Side-chain swaps in a minibinder against a YmaF family protein

The starting design was an 83-residue, three-helix minibinder that laid its first two helices across the strands and loops of its target, a YmaF family protein from Eubacteriales.

Target sequence: MHHKIRYYRSNTLYIVNIICIEVIIMQNSLHSHRFMGRTTFNDGHIHEYSGITSVNLNSPGHIHYMAGETTFEDGHIHRYSLQTGPSIPVSGGHIHYYYTATSFEDGHIHYLYGYTSVYNNQ

Starting design: NRKAFEKLYNDSHAALFEAMHKGLEEIAKNGSAKDYEKLEAKWDKAEDELYEMFKKLKKKELTEEDEKEFIKLAEDLAEELLQ

Folding the sequences together gives this model.
């Protein structure tokens, strides 16, 4: 009775501590980036875009997804959806490269590319 | 013509972005947080300067001298990014 109770309590506390450590590590790793920019100049105009990437864990070489709508210019918007390149270390954090064509709207497309904001470690 | 001006802007912006990419590669090898902050500030300024010149030239008939001036601006901005 006492041996089983002590063993069970000891294992339970150990498992709870491991779970708490793993949750803290995950919470410190989960992040997103901000992005903003201007499209290429096509069909006589430029759109602007901005947003927040999908969330991911901060593992080496991870990626994010970006999606959204451009600003309303020349009577229309474009949509975009892309996967970023892998994380690029910069001092104290990392960034991601992105590139895509927009949706075909009003007889044309634009391209957008740039770097996300830095996510700082800690 | 209008298509030539679109190409001029898009090619110049891509060249400026290539300089940004080279600056980031150098920081990844040898840089500090201060070096990244400087490069990011230079990029924001350079992109805005290129766009403002583009807006001025878009309002008028594009001359060969305007093209040379725009390319010169883009080259100078790219050079500043890499300093």
């Amino acid at each position: 009775m006492h041996h089983k109770i002590r063993y069970y309590r000891s294992n339970t506390l150990y498992i709870v501590n491991i779970i708490c450590i793993e949750v803290i590590i995950m919470q410190n790793s989960l992040h997103s980036h901000r992005f903003m920019g201007r499209t290429t100049f096509n069909d006589g105009h430029i759109h602007e875009y901005s947003g927040i990437t999908s969330v991911n864990l901060n593992s080496p070489g991870h990626i994010h997804y970006m999606a959204g709508e451009t600003t309303f210019e020349d009577g229309h918007i474009h949509r975009y959806s892309l996967q970023t390149g892998p994380s690029i270390p910069v001092s104290g954090g990392h960034i991601h490269y992105y590139y895509t064509a927009t949706s075909f709207e009003d007889g044309h497309i634009h391209y957008l590319y740039g770097y996300t904001s830095v996510y700082n470690n800690q | 013509n209008r298509k030539a001006f679109e190409k001029l802007y898009n090619d110049s912006h891509a060249a400026l972005f290539e300089a940004m990419h080279k600056g980031l590669e150098e920081i990844a090898k040898n840089g500090s947080a201060k070096d990244y902050e400087k490069l990011e500030a230079k990029w924001d300024k350079a992109e805005d300067e290129l766009y403002e010149m583009f807006k001025k030239l878009k309002k008028k008939e594009l001359t060969e001298e305007d093209e040379k001036e725009f390319i010169k601006l883009a080259e100078d901005l790219a050079e500043e990014l890499l300093q």

At one end, the binder surrounded the target's loop residue Phe41. Its middle met target Arg38, Tyr113 and Tyr115, and its far end reached target Ser91. All structures and binding effects here are predictions, and experiments might disagree. Each mutant was compared with the parent, the best design up to that point. Residues belong to the binder unless marked as the target's.

The first mutant had aspartate in place of Asn10 and isoleucine in place of Ala14, both in helix 1. Asn10 had touched target Thr40 and Phe41, hydrogen-bonding to the latter's backbone, while the Ala14 backbone bonded to target Tyr113. The pair was computed to be strongly unfavorable, and no reliable bound arrangement emerged. Aspartate lacks asparagine's hydrogen-bond donor, a plausible cause, though isoleucine may have contributed.

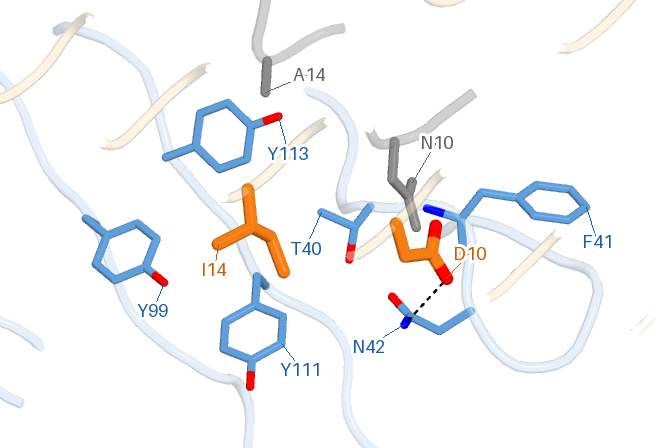
Aspartate in place of Asn10 and isoleucine in place of Ala14 near target Thr40, Phe41 and Tyr113, with old side chains gray, new ones orange and target residues blue. Here and below, any dashes link polar atoms that lie close in one sampled model; the discussion ignores those that don't recur across predictions.

In helix 2, arginine went in place of Glu47, which had grazed target Arg38, and isoleucine in place of Tyr51, which had rested against target Arg38 and Ile46. The computed effect was highly unfavorable. The binder could not be placed with confidence, perhaps through repulsion between the arginines, loss of the aromatic ring, or both.

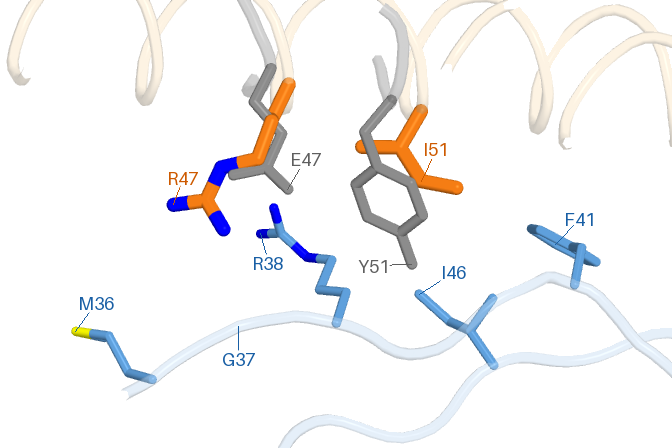
Isoleucine in place of Tyr51 and arginine in place of Glu47, near target Arg38, Phe41 and Ile46.

Next came glycine in place of Phe17 and glutamine in place of Glu47, the neighbor of target Arg38. Phe17 had reached from helix 1 to target Tyr97, Tyr113, Gly114 and Tyr115. This mutant was computed to be very unfavorable, leaving the complex poorly defined. Glycine probably emptied an aromatic contact and loosened the helix, although its effect was not isolated.

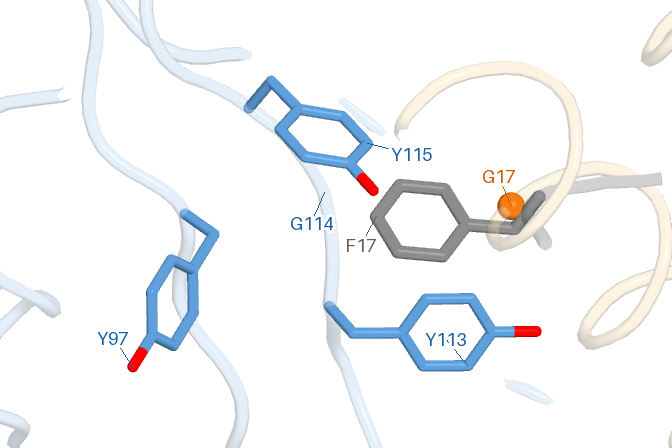
Glycine in place of Phe17, with target Tyr97, Tyr113 and Tyr115.

Leucine in place of Ala14, beside target Tyr113, was paired with tryptophan in place of Tyr36, which had met target Val90, Ile95 and Val118 from helix 2. The result was computed to be neutral, so the parent stayed. Leu14 leaned on target Tyr113, and Trp36 on target Ile95, Tyr115 and Val118, suggesting room for larger nonpolar groups.

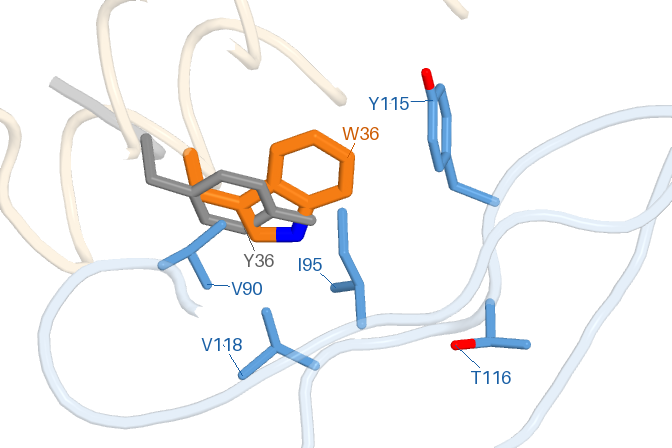
Tryptophan in place of Tyr36, with target Ile95, Tyr115 and Val118.

Another mutant carried methionine in place of Arg2 in helix 1 and phenylalanine in place of Asp44 in helix 2. Neither old residue had touched the target consistently. Computed to be strongly favorable, this pair became the parent. Met2 met target Gly44, and Phe44 met target Met36. Farther away, Ile27 gained contact with target Val90, and Gly31 and Ser32 with target Ser91. Trading charge for nonpolar contact may have seated the binder better, but this mutant alone could not tell which swap mattered.

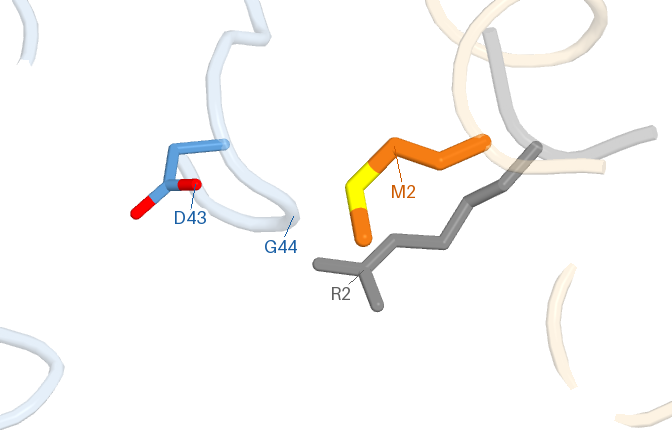
Methionine in place of Arg2, near target Asp43 and Gly44.

Valine was then tried in place of Leu24, a helix 1 residue that lay against target Ile88 and Tyr115 in this parent. The swap was computed to be favorable and was carried forward with Met2 and Phe44. Val24 touched target Ile95 and Tyr115, and Tyr36 also reached that tyrosine. The shorter side chain may have let both helices settle against the strands.

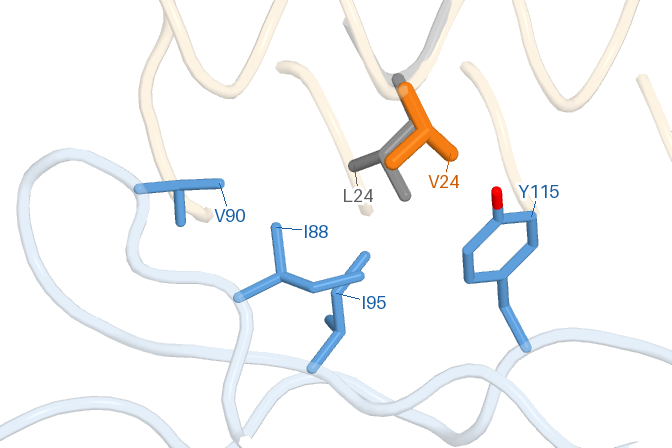
Valine in place of Leu24, with target Ile88, Ile95 and Tyr115.

Helix 1 next received methionine in place of Phe5, which had brushed target Phe41, and valine in place of His13, which had contacted and hydrogen-bonded to target Tyr113. The computed effect was neutral. Both new residues only skimmed those partners, so the histidine's bond appeared dispensable here.

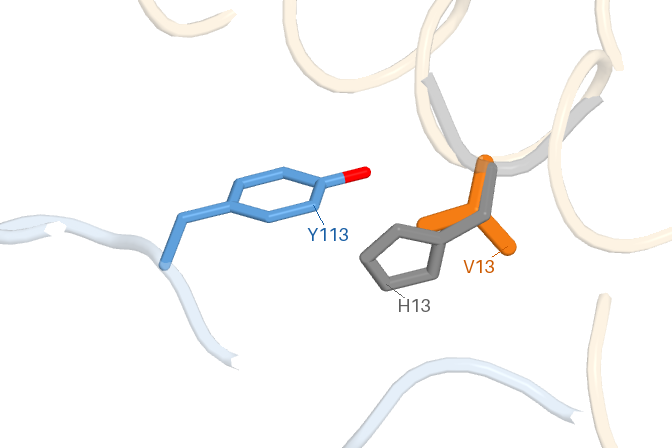
Valine in place of His13, beside target Tyr113.

In the loop joining the first two helices, tyrosine went in place of Gly31, whose backbone had hydrogen-bonded to that of target Ser91. This was computed to be unfavorable. Tyr31 found no lasting partner, Ser32 and Ala33 let go of target Ser91, and Ala33 also left target Val118. Glycine probably allowed a turn that tyrosine could not easily adopt.

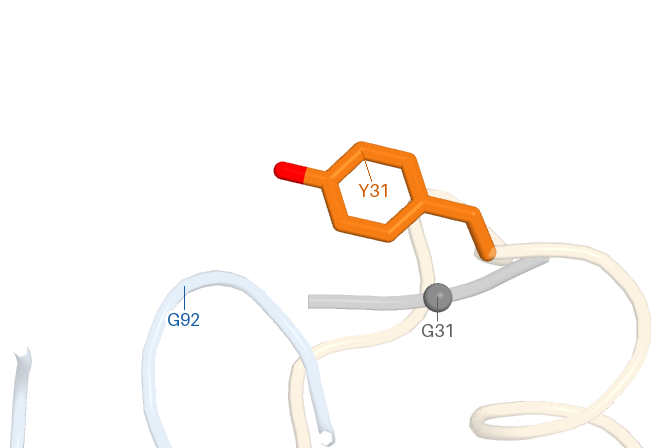
Tyrosine in place of Gly31, near target Gly92.

Leucine in place of Phe17, amid the target's tyrosines, came with asparagine in place of Ser32, which had touched target Ser91. Together they were computed to make little difference. Leu17 retained only target Tyr97 and Tyr113, and Asn32 stayed against target Ser91 while Gly31 lost its bond there. A smaller hydrophobic residue seemed sufficient at position 17.

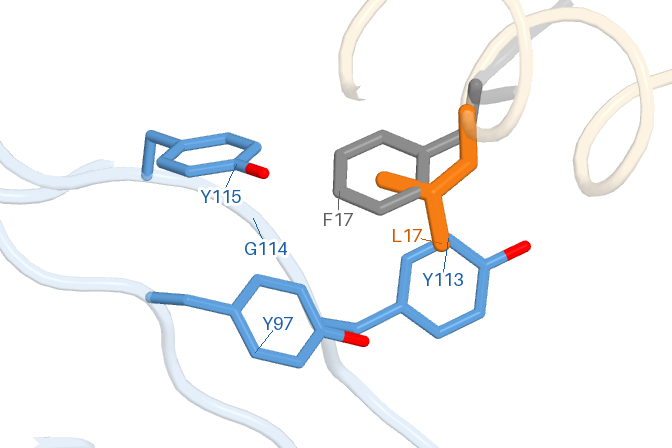
Leucine in place of Phe17, with target Tyr97, Tyr113 and Tyr115.

Alanine in place of Phe44 removed the ring that had lain on target Met36. The swap was computed to be neutral. Ala44 made no persistent contact, which suggested that the earlier gain came from Met2 or from removing Asp44, more than from the ring.

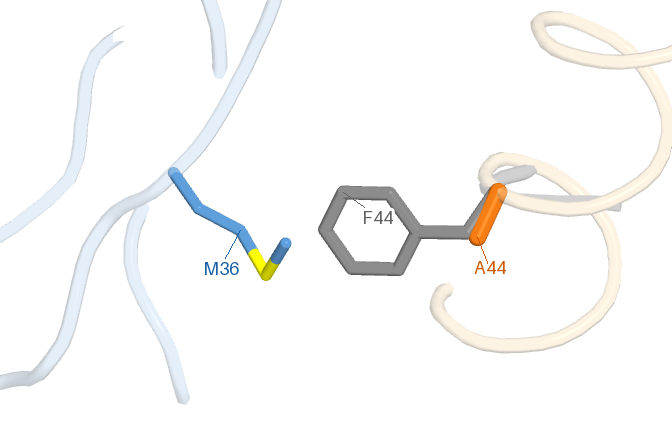
Alanine in place of Phe44, near target Met36.

Tryptophan was put in place of Met20, a helix 1 contact for target Tyr115. Predicted binding was essentially unchanged. Trp20 covered target Gly114 as well as Tyr115, but methionine apparently already supplied the useful packing.

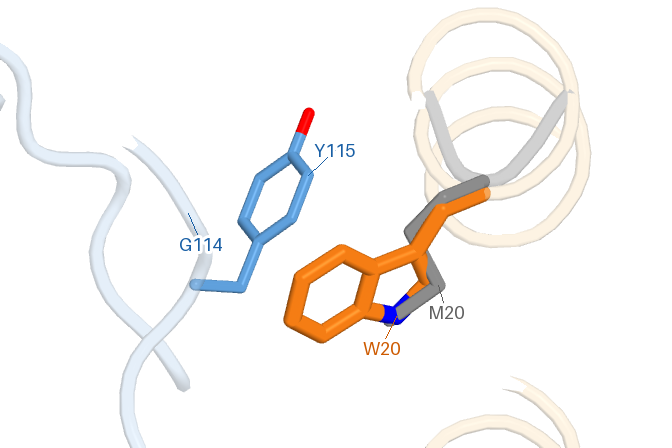
Tryptophan in place of Met20, with target Gly114 and Tyr115.

Leucine in place of Met2, which touched target Phe41 and Gly44 in the parent, accompanied lysine in place of Glu69, off the interface in helix 3. The outcome was computed to be neutral. Leu2 kept both contacts and added target Asp43, while Lys69 made none. Either nonpolar residue seemed to suit position 2.

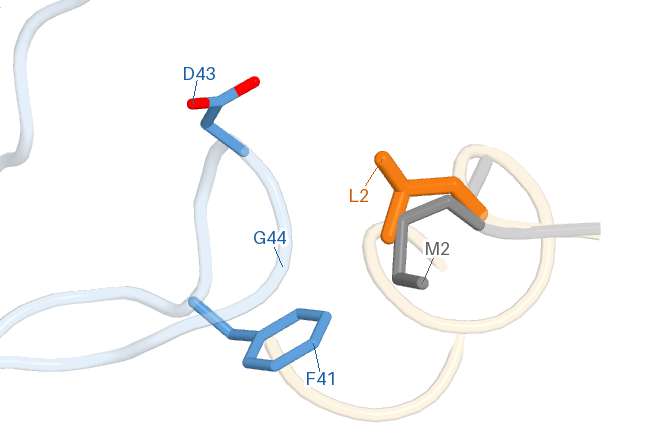
Leucine in place of Met2, with target Phe41, Asp43 and Gly44.

The next mutant had methionine in place of His21, a helix 1 hydrogen-bond partner of target Tyr115, and leucine in place of Lys58, which had flanked target Phe41 from helix 2. It was computed to be neither favorable nor unfavorable. Each new side chain rested on the same ring as before, so nonpolar contact appeared adequate.

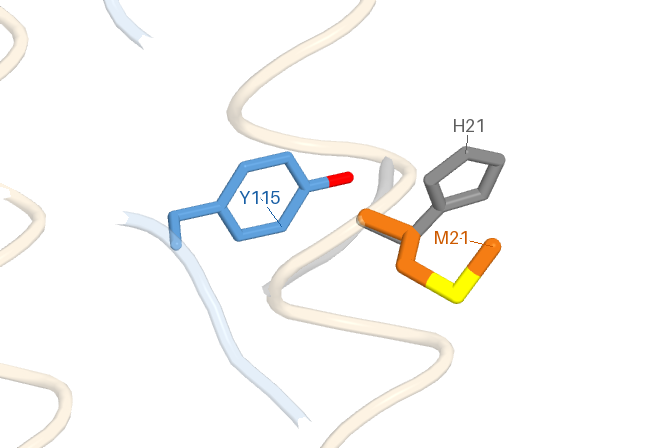
Methionine in place of His21, beside target Tyr115.

Tryptophan in place of Phe17, at the target's tyrosine patch, was combined with tyrosine in place of Ile27, which had met target Val90 late in helix 1. The combination was computed to be strongly unfavorable. Both positions kept their partners, yet Gly31, Ser32 and Ala33 all lost target Ser91. Added bulk at either site may have lifted that turn away.

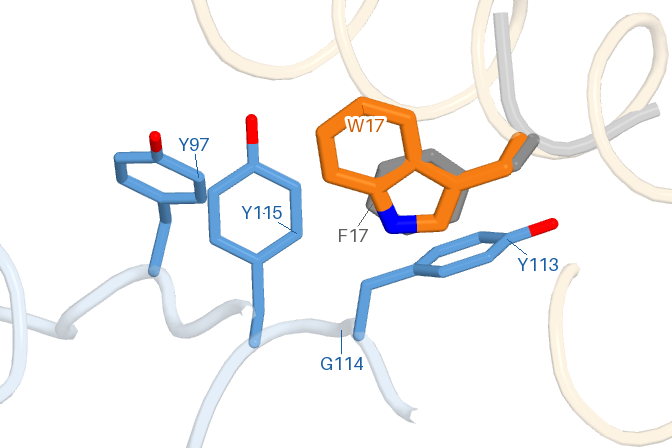
Tryptophan in place of Phe17, with target Tyr97, Tyr113 and Tyr115.

Methionine in place of His21, the partner of target Tyr115, returned with glutamate in place of Asp76, which had no steady contact from helix 3. The computed effect was negligible. Met21 lay against the tyrosine and Glu76 stayed clear, again suggesting that the hydrogen bond was replaceable.

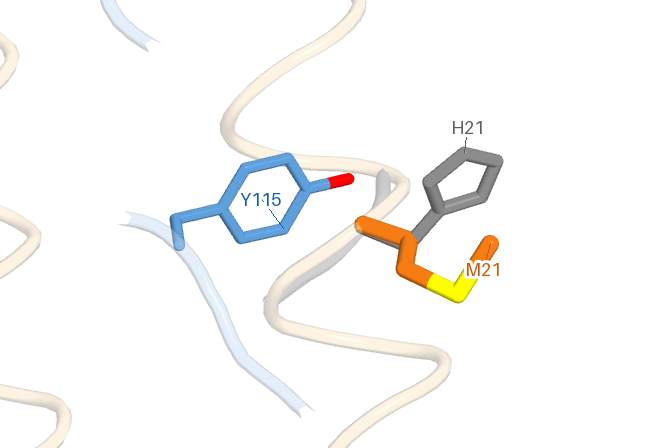
Methionine in place of His21, with target Tyr115.

Isoleucine went in place of Ala15, outside the contact surface of helix 1, and aspartate in place of Glu47, by now salt-bridged to target Arg38. This mutant was computed to be level with the parent. Ile15 found no partner and Asp47 kept the bridge, so the shorter acid evidently still reached.

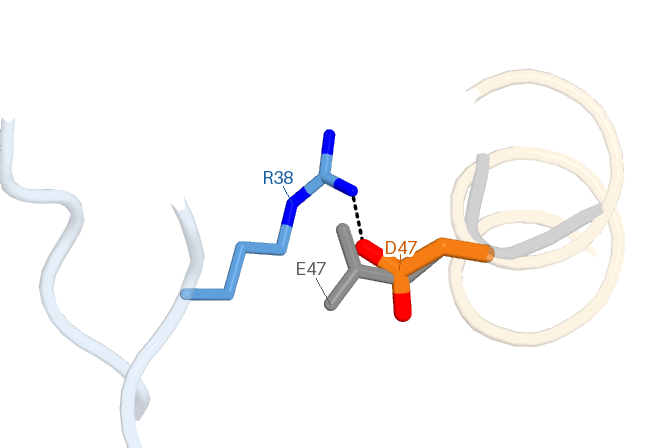
Aspartate in place of Glu47, beside target Arg38.

Lysine in place of Ala14, which only grazed target Tyr113 in this parent, was joined by tyrosine in place of Ile27, the contact for target Val90. The swaps were computed to be unfavorable. Lys14 remained marginal, Tyr27 had no steady contact, and residues 31 to 33 lost target Ser91. Both mutants containing Tyr27 shared that loss, making it the likelier cause, though it was never tested alone.

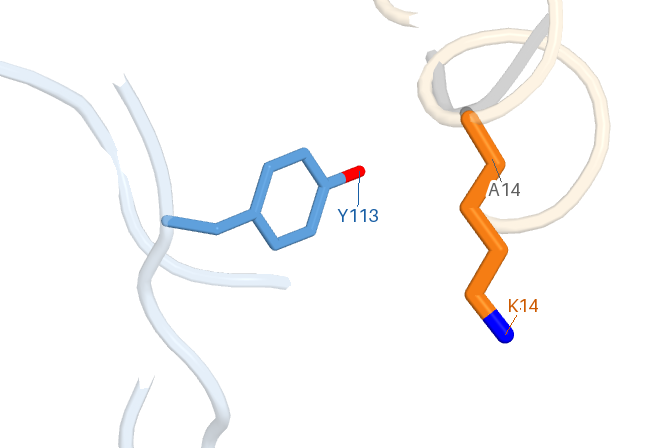
Lysine in place of Ala14, near target Tyr113.

Asparagine in place of Phe44 put a polar group where the ring had met target Met36. The change was computed to be neutral. Asn44 made no lasting contact, implying, as alanine had, that this packing was optional.

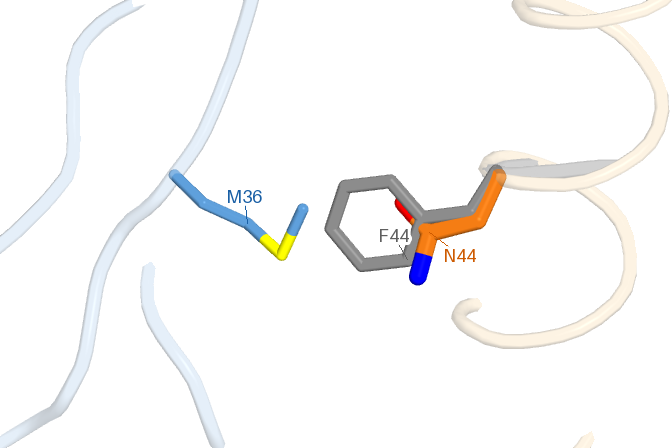
Asparagine in place of Phe44, near target Met36.

The best design overall carried methionine in place of Arg2, valine in place of Leu24 and phenylalanine in place of Asp44. Together these were computed to be strongly favorable relative to the start, with a confidently modelled interface.

Final design: NMKAFEKLYNDSHAALFEAMHKGVEEIAKNGSAKDYEKLEAKWFKAEDELYEMFKKLKKKELTEEDEKEFIKLAEDLAEELLQ

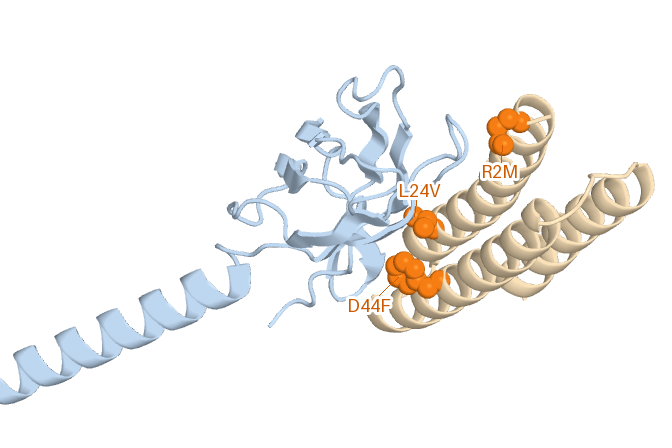
The final complex, with the target pale blue, the binder pale orange and side chains that differ from the start as orange spheres.

The predictions favored a binder anchored at both ends. Around target Phe41, that meant methionine or leucine at position 2, with Asn10 retained. Across the strands, they favored phenylalanine or leucine at 17, valine over leucine at 24, and Tyr51 with an acid at 47 beside target Arg38. The case for Asn10, Tyr51 and positions 17 and 47 rested on paired swaps. At the far end, Gly31 and Ile27 went with a turn that stayed against target Ser91.

Positions 13, 20, 21, 36, 44 and 58 accepted the alternatives tried without predicted gain. The predictions argued against tyrosine at 31 and, less certainly because they came in pairs, against tyrosine at 27, glycine or tryptophan at 17, aspartate at 10, arginine at 47 and isoleucine at 51.